Designing an antibody Fv against an archease domain-containing protein

The binder covers a surface built mostly of strands, where charged side chains surround a small hydrophobic patch and a helix contributes one glutamate. The target is an archease domain-containing protein from the Terrabacteria group. All structures and binding changes here are computed, and none is confirmed by measurement.

Target sequence: MPETREILGFEEIEHTADWAYRVWGSNLEELFIRAAQGLYYLAGAKLGEGESIEREIEVRGIDAESLLVATLNELLHLHDQENLAVETLNILLFEPTRMEAKLSLKPVQEWIKDIKAATYHNIAIKPTEEGLEVTLVLDV

Starting design: VH: EVKLVESGGGLVKPGGSLKLSCTASGITVRNFRMSWVRQIPEKRLEWVASISTSGDTDYPDSVKGRFTISRDNVRNILYLQMSSLRSEDTALYYCARNRILDYWGQGTLVTVSS VL: DIVMTQAAFSNPVTLGTSASISCRSTKSIDESNKKSSLYWYLQKPGQSPQLLIYQITKRNSGVPDRFSSSGSGTDFTLRISRVEAEDVGVYYCAQRNFDTLTFGGGTKLEIK

Co-folded model of the target and the binder:
């Protein structure tokens, strides 16, 4: 499944005590979108048939890593509080210390594995030959 | 369907006050950054106020201290309170959604004249 | 103060041909800066403005791919391939700088 993994832009990291996944993309925007997709994949999330709801999130941080963690935790919060998950994420403003995105949200039909939070554990967005990558550690 | 409808415009004398409303349907105003933009007749557009999802506000120097953007999350209404009005404030006032202004209302006309 | 300059009128164009609309800023828009960006809006006759392009080159949802935008620094161009009658109106550029937004004077597109 190397070609499928490469297209997705994320993979679960096995053989560790922590629940973690690696994400890669050509730029920060793609990295954030793929990180959100990976989060839902690990949760076993499936979107329902309901009407799409548009909403914005605004996250702040001290660097790109903290913006990413804040973004993922906002997505977890949307599921926990309102049973909503992201169908599309469209970034409208992306600065070093703040990010704004327009979300298209759907009701969640399935959510198999609980995720308490995305953590800051050893988080570092690293350059690669083809763009950027990061490893995200989840608190379960 | 998203719909933004401005109201509250009218004729007012210099130094007067006026409060504009933007009634929203199809969206919840609190969930978006919202802005007011005015258009001087047959001329340029000018941004005059924004309010973020967290309630932070921004204004250009031309209206700072005279205009206040606010919202009523229960009624789902965006407001622009204008005071110390001047003739150069005469314009069609639009409310618009988010940072990139991807939805606009039809506008409400404010005329400041003696 | 930021000033966005546009010619008030484009040359009239024949339906089906290409048009270009220029926008110039007194303050450089640098993509690496990330603190500024450029947007394009169309105001059709009798209507409110509508978003065409944001972040210099990204088309808003529903905007045909015959609209494209390019440029860097202080000079930007909106290009319309295969101009249609519905494209008539006034085109505005706007610079976002931090939390402020500054519009150009608008360029009216006319059909021959």
């Amino acid at each position: 499944m190397p070609e499928t993994r490469e297209i997705l832009g994320f993979e679960e990291i096995e053989h560790t005590a922590d629940w973690a996944y690696r994400v890669w993309g050509s730029n920060l925007e793609e990295l954030f979108i793929r990180a959100a997709q990976g989060l839902y994949y690990l949760a076993g999330a499936k979107l329902g048939e309901g009407e799409s709801i548009e909403r914005e999130i605004e996250v702040r941080g001290i660097d790109a890593e903290s913006l990413l963690v804040a973004t993922l935790n906002e997505l977890l919060h949307l599921h926990d509080q309102e049973n909503l998950a992201v169908e599309t994420l469209n970034i409208l403003l992306f600065e070093p210390t703040r990010m704004e995105a327009k979300l298209s949200l759907k009701p969640v039909q399935e959510w198999i594995k609980d995720i308490k939070a995305a953590t800051y554990h050893n988080i570092a967005i690293k350059p690669t030959e083809e763009g950027l990558e990061v490893t995200l550690v989840l608190d379960v | 369907e998203v719909k933004l409808v401005e109201s509250g415009g009218g004729l007012v004398k210099p130094g007067g006050s006026l409060k504009l409303s933007c009634t929203a349907s199809g969206i919840t105003v609190r969930n978006f950054r919202m802005s007011w933009v005015r258009q001087i007749p047959e001329k340029r557009l000018e941004w005059v106020a924004s309010i973020s999802t967290s309630g932070d506000t921004d204004y250009p120097d031309s209206v700072k201290g005279r205009f206040t953007i606010s919202r009523d999350n229960v009624r789902n209404i965006l407001y622009l309170q204008m005071s110390s009005l001047r003739s150069e404030d005469t314009a069609l006032y639009y409310c618009a959604r988010n940072r990139i202004l991807d939805y606009w209302g039809q506008g409400t006309l404010v005329t400041v004249s003696s | 103060d930021i000033v966005m300059t546009q010619a008030a009128f484009s040359n009239p164009v024949t339906l089906g041909t290409s048009a270009s609309i220029s926008c110039r800023s007194t303050k450089s828009i640098d993509e690496s800066n990330k603190k500024s960006s450029l947007y394009w809006y169309l105001q059709k006759p009798g209507q409110s403005p509508q978003l065409l392009i944001y972040q210099i080159t990204k088309r808003n949802s529903g905007v045909p791919d015959r609209f494209s935008s390019s440029g860097s620094g202080t000079d930007f161009t909106l290009r319309i391939s295969r101009v249609e009658a519905e494209d008539v109106g006034v085109y505005y550029c706007a610079q976002r700088n931090f939390d402020t937004l500054t519009f150009g004077g608008g360029t009216k597109l006319e059909i021959k």

H: and L: mark the binder's heavy and light chains, each numbered sequentially, and residues without a prefix belong to the target. Each variant is built on and compared with the current lead, initially the starting design.

1. Q: L:Phe98, in CDR-L3, only grazes Arg98. True or false: L:Phe98→Gly is predicted to favor binding. A: True, and it becomes the current lead. The glycine lightly contacts Leu93, Glu95 and Arg98. H:Arg99 gains a backbone hydrogen bond to Glu56 and packs against Leu92, although H:Thr53 loses its bond to Glu58. Removing a bulky, little-used ring may let the loops settle better.

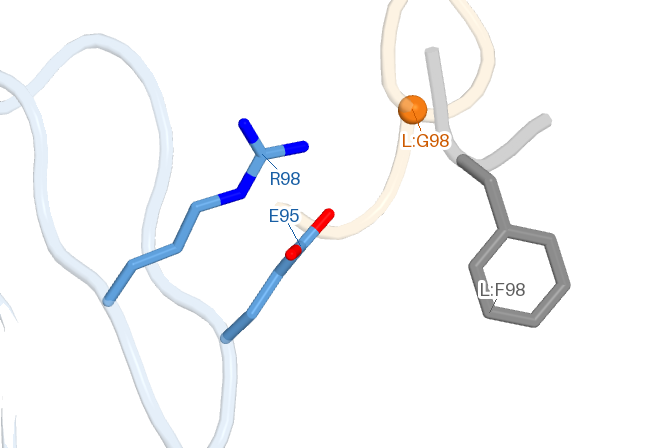
L:Phe98→Gly beside Glu95 and Arg98, with the old side chain gray, the new one orange and target residues blue. Throughout, dashed lines are the polar contacts of just the one model drawn; the text counts only contacts that most of the models share.

2. Q: H:Asn31, in CDR-H1, rests against Arg55 and bonds backbone to backbone with Glu56. L:Asp99, in CDR-L3, forms a salt bridge with Arg98 and lies near Glu100. Does combining H:Asn31→Ser and L:Asp99→Phe leave predicted binding unchanged? A: No, it falls sharply, and the lead stays. The complex cannot be modelled reliably. Losing the salt bridge could matter, but neither substitution can be blamed individually.

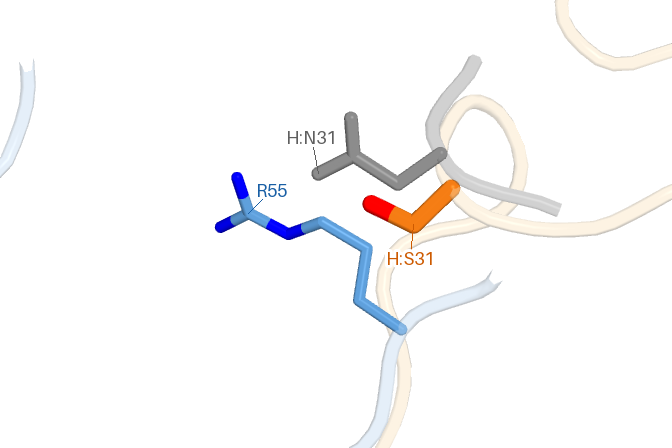
H:Asn31→Ser beside Arg55.

3. Q: H:Asn31 still contacts Arg55 and the Glu56 backbone. What is the likely effect of H:Asn31→Phe? A: A predicted gain in binding, making this the current lead. Phenylalanine keeps both contacts, and L:Gln55 gains a hydrogen bond to Asn90. An aromatic ring plausibly offers the long, flat-tipped side chain of Arg55 a better packing surface.

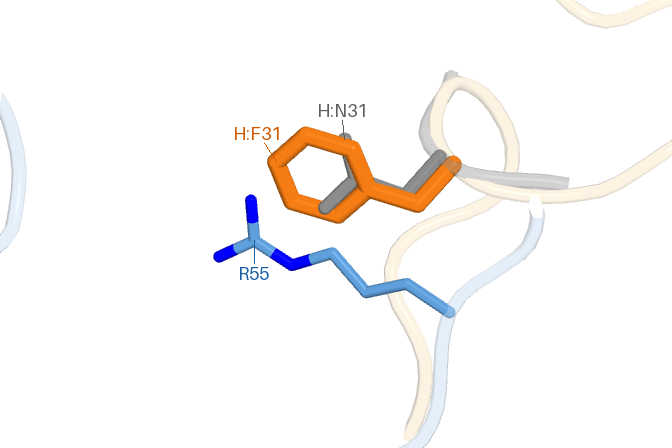
H:Asn31→Phe beside Arg55.

4. Q: L:Gln55, in CDR-L2, hydrogen-bonds to Asn90 and the Ile91 backbone. Does the L:Gln55→Trp variant gain or lose predicted affinity? A: It loses a great deal and is set aside. No dependable binding arrangement emerges. Tryptophan is probably too bulky to lie against this strand and poorly suited to replacing the amide's hydrogen bonds.

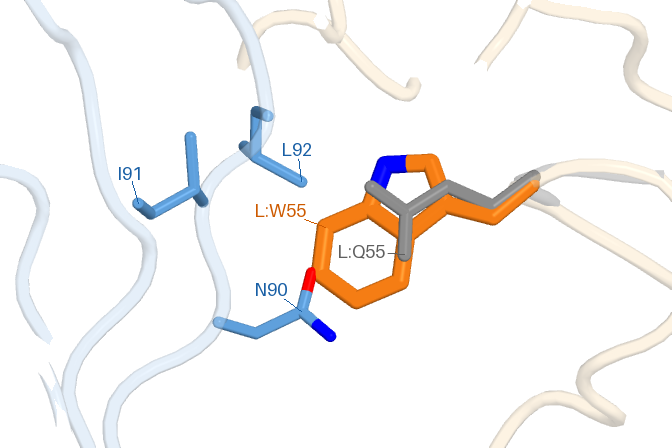
L:Gln55→Trp laid onto the earlier design's pose, with Asn90, Ile91 and Leu92.

5. Q: H:Phe32, in CDR-H1, lies across Glu54, Arg55 and Glu56, while H:Asp102, in CDR-H3, has no consistent target contact in this lead. True or false: H:Phe32→Ile with H:Asp102→Ser is predicted to favor binding. A: False; modelled binding weakens, and the lead stays. Isoleucine reaches only Glu54, and serine makes no lasting contact. New links from H:Asn98 to Glu54 and L:Lys58 to Glu29 do not compensate. Reduced packing is a plausible cause, though the two substitutions are not separated.

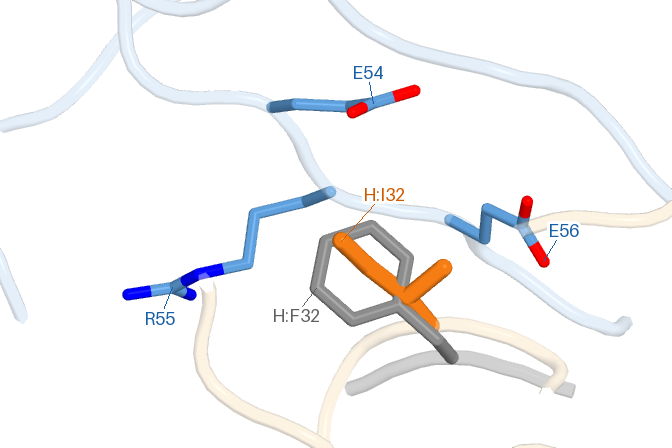
H:Phe32→Ile beside Glu54, Arg55 and Glu56.

6. Q: H:Ser54, in CDR-H2, hydrogen-bonds to Glu58. Does H:Ser54→Leu leave predicted binding unchanged? A: Yes, essentially, so it is not adopted. Leucine packs against Glu58 and Arg60, and H:Thr53 now touches Glu56. The added packing seems roughly to repay the lost hydrogen bond.

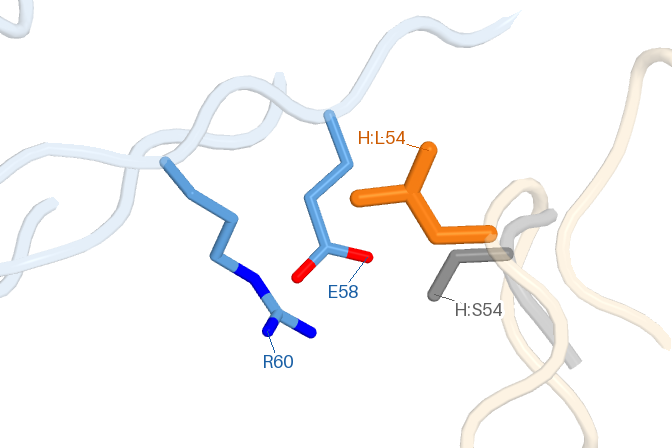
H:Ser54→Leu beside Glu58 and Arg60.

7. Q: H:Asn98, in CDR-H3, sits against Glu56. What is the likely effect of H:Asn98→His? A: A predicted loss in binding, so the lead stays. Histidine hydrogen-bonds to Glu56 and packs against both Glu56 and Lys102. These extra contacts do not explain the loss; the larger ring may crowd the loop.

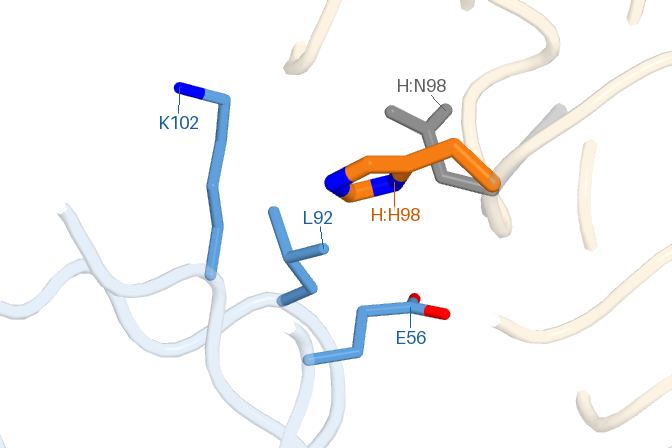
H:Asn98→His with Glu56, Leu92 and Lys102.

8. Q: H:Asp58, in CDR-H2, makes no regular contact with the target. Does the H:Asp58→Tyr variant gain or lose predicted affinity? A: Neither; it is about level and is not kept. Tyrosine reaches far enough to hydrogen-bond with Arg60 and Arg98, while L:Gln55 loses its bond to Asn90. The changes may cancel, or the new bonds may be worth little.

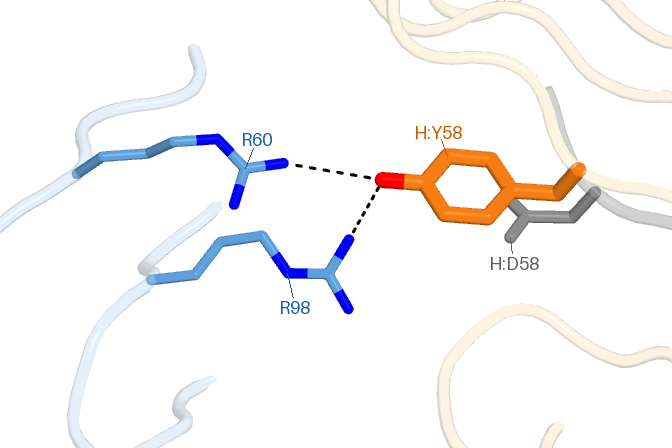
H:Asp58→Tyr with Arg60 and Arg98.

9. Q: H:Ser52, in CDR-H2, just brushes Glu58. True or false: H:Ser52→Tyr is predicted to favor binding. A: False; predicted binding drops steeply, and the lead stays. The model finds no convincing placement for the binder. Serine probably occupies a space too tight for an aromatic ring.

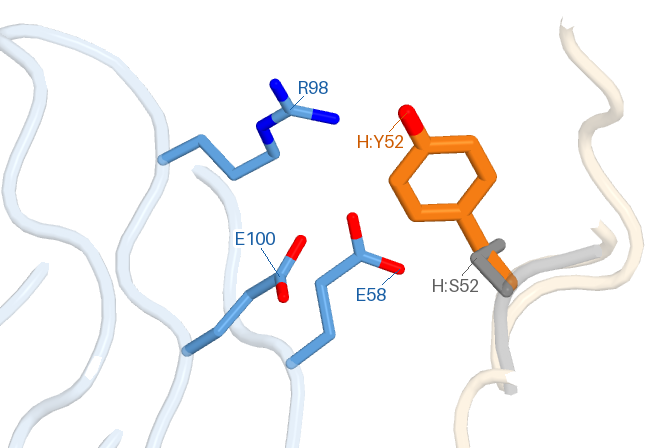
H:Ser52→Tyr with Glu58, Arg98 and Glu100.

10. Q: H:Asn98 still rests against Glu56. Does H:Asn98→Gly leave predicted binding unchanged? A: No, it goes up, and this becomes the current lead. Glycine hardly touches Glu56, and H:Ile100 no longer packs against Lys102, so added contacts are not the explanation. Taken with the histidine result, this suggests that the loop benefits from less bulk or more backbone freedom here.

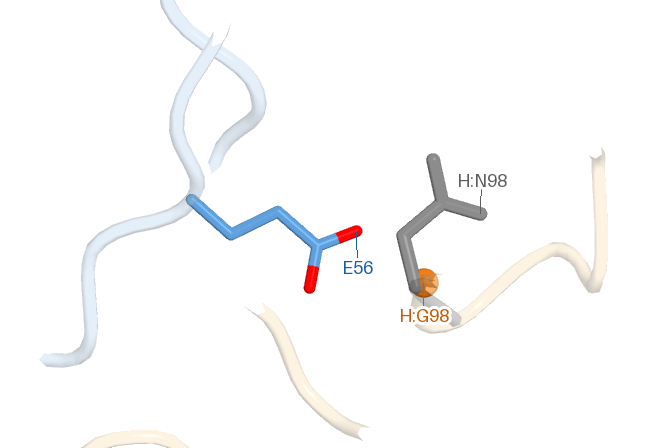
H:Asn98→Gly beside Glu56.

11. Q: H:Thr53, in CDR-H2, packs against Glu56. What is the likely effect of H:Thr53→Val? A: No real change is predicted, and the lead stays. Valine keeps that contact, while H:Ser52 and H:Ser54 gain hydrogen bonds with Glu58. Valine and threonine are similar in shape, so the hydroxyl appears dispensable.

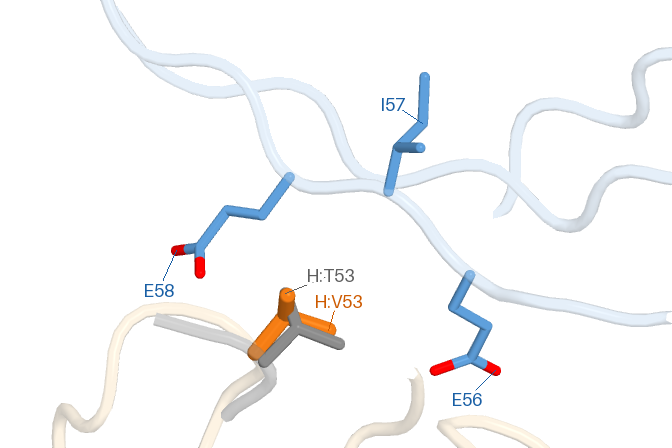
H:Thr53→Val with Glu56, Ile57 and Glu58.

12. Q: In this lead, H:Asp102 forms a salt bridge with the target's Lys102 and lies near the like-charged Glu54. Does the H:Asp102→Tyr variant gain or lose predicted affinity? A: It loses heavily and is dropped. Its position on the target becomes uncertain. Tyrosine removes the charge pairing and adds bulk, and either could be responsible.

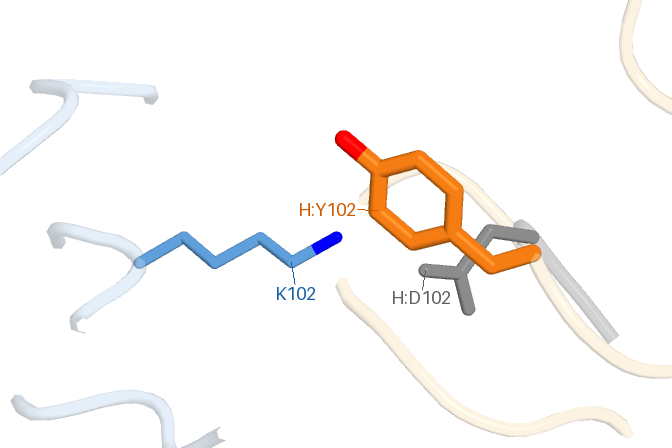
H:Asp102→Tyr laid onto the earlier design's pose, with the target's Lys102.

13. Q: H:Ser54 hydrogen-bonds to Glu58, and L:Lys35, in CDR-L1, skims Leu93, Phe94 and Glu95. True or false: H:Ser54→Leu with L:Lys35→Ser is predicted to favor binding. A: True, and both enter the current lead. Leucine again packs against Glu58 and Arg60, while serine lightly touches Phe94 and Glu95. H:Asp56 no longer sits near the like-charged Glu58, though H:Arg33 loses a salt bridge to Glu100. Leucine alone was neutral on an earlier lead, so trimming the lysine may help, but that substitution is never tested by itself.

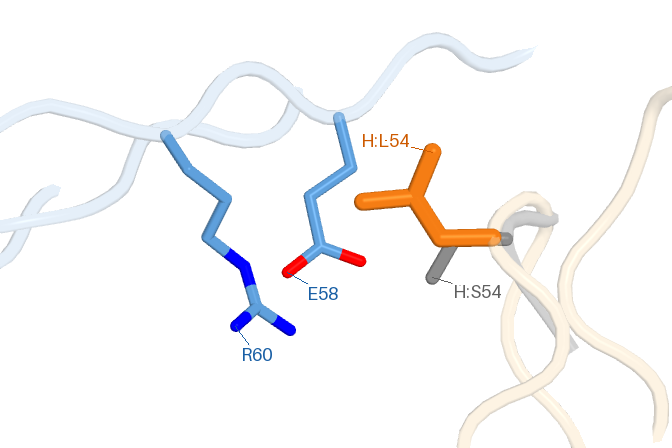
H:Ser54→Leu beside Glu58 and Arg60.

14. Q: In CDR-L1, L:Asn33 has no persistent target contact. L:Lys34 forms a salt bridge with Glu29, packs along Ile91 to Phe94, and hydrogen-bonds to the backbones of Ile91 and Phe94. Does L:Asn33→Leu with L:Lys34→His leave predicted binding unchanged? A: Yes, more or less, so the lead stays. Leucine grazes Phe94. Histidine gives up the salt bridge, the Ile91 bond and the Leu92 contact, but keeps the other packing and the backbone bond with Phe94. Those retained contacts may be enough, or leucine may offset a loss.

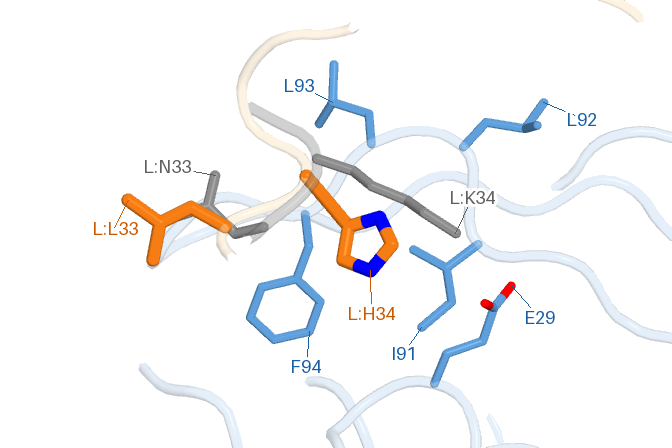
L:Asn33→Leu and L:Lys34→His with Glu29 and Ile91 to Phe94.

The best design is variant 13, which carries L:Phe98→Gly, H:Asn31→Phe, H:Asn98→Gly, H:Ser54→Leu and L:Lys35→Ser. Its interface is modelled with confidence, and it is predicted to bind far better than the starting design.

Final design: VH: EVKLVESGGGLVKPGGSLKLSCTASGITVRFFRMSWVRQIPEKRLEWVASISTLGDTDYPDSVKGRFTISRDNVRNILYLQMSSLRSEDTALYYCARGRILDYWGQGTLVTVSS VL: DIVMTQAAFSNPVTLGTSASISCRSTKSIDESNKSSSLYWYLQKPGQSPQLLIYQITKRNSGVPDRFSSSGSGTDFTLRISRVEAEDVGVYYCAQRNGDTLTFGGGTKLEIK

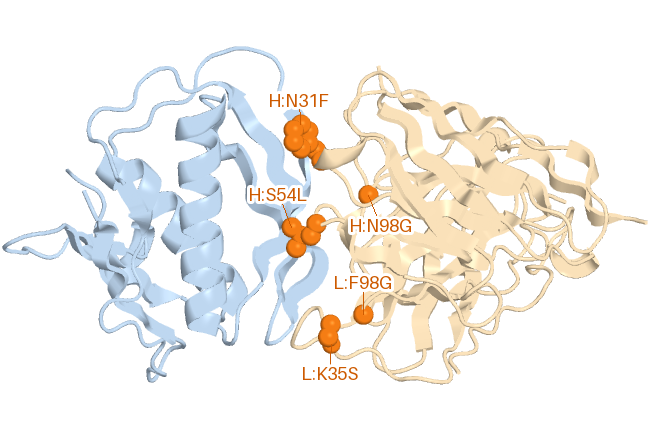
The whole final complex, with the target pale blue, the binder pale orange and side chains that differ from the start as orange spheres.

The predictions favor a binder that grips both stretches of strand. Along Glu54 to Glu56, they favor aromatic packing from H:Phe31 and H:Phe32, with backbone hydrogen bonds to Glu56. Along Asn90 to Phe94, they favor a slim polar side chain such as L:Gln55 bonding to the backbone, while H:Arg99, H:Ile100, L:Tyr54 and L:Arg96 cover Leu92 and Leu93. L:Lys34 also lines this strand, though its charge appears replaceable.

Salt bridges complete the modelled interface: H:Arg97 with Glu54, H:Arg99 with Glu100, H:Asp56 with Arg60, L:Asp99 with Arg98 and H:Asp102 with Lys102. The last two aspartates are best kept, since every variant replacing one fares worse, albeit sometimes alongside another substitution.

Glycine is favored at H:98 and L:98, whereas H:53, H:54 and H:58 tolerate the alternatives tried. The predictions argue against large aromatic rings at H:52, H:102 and L:55, and against assuming that more contacts mean tighter binding.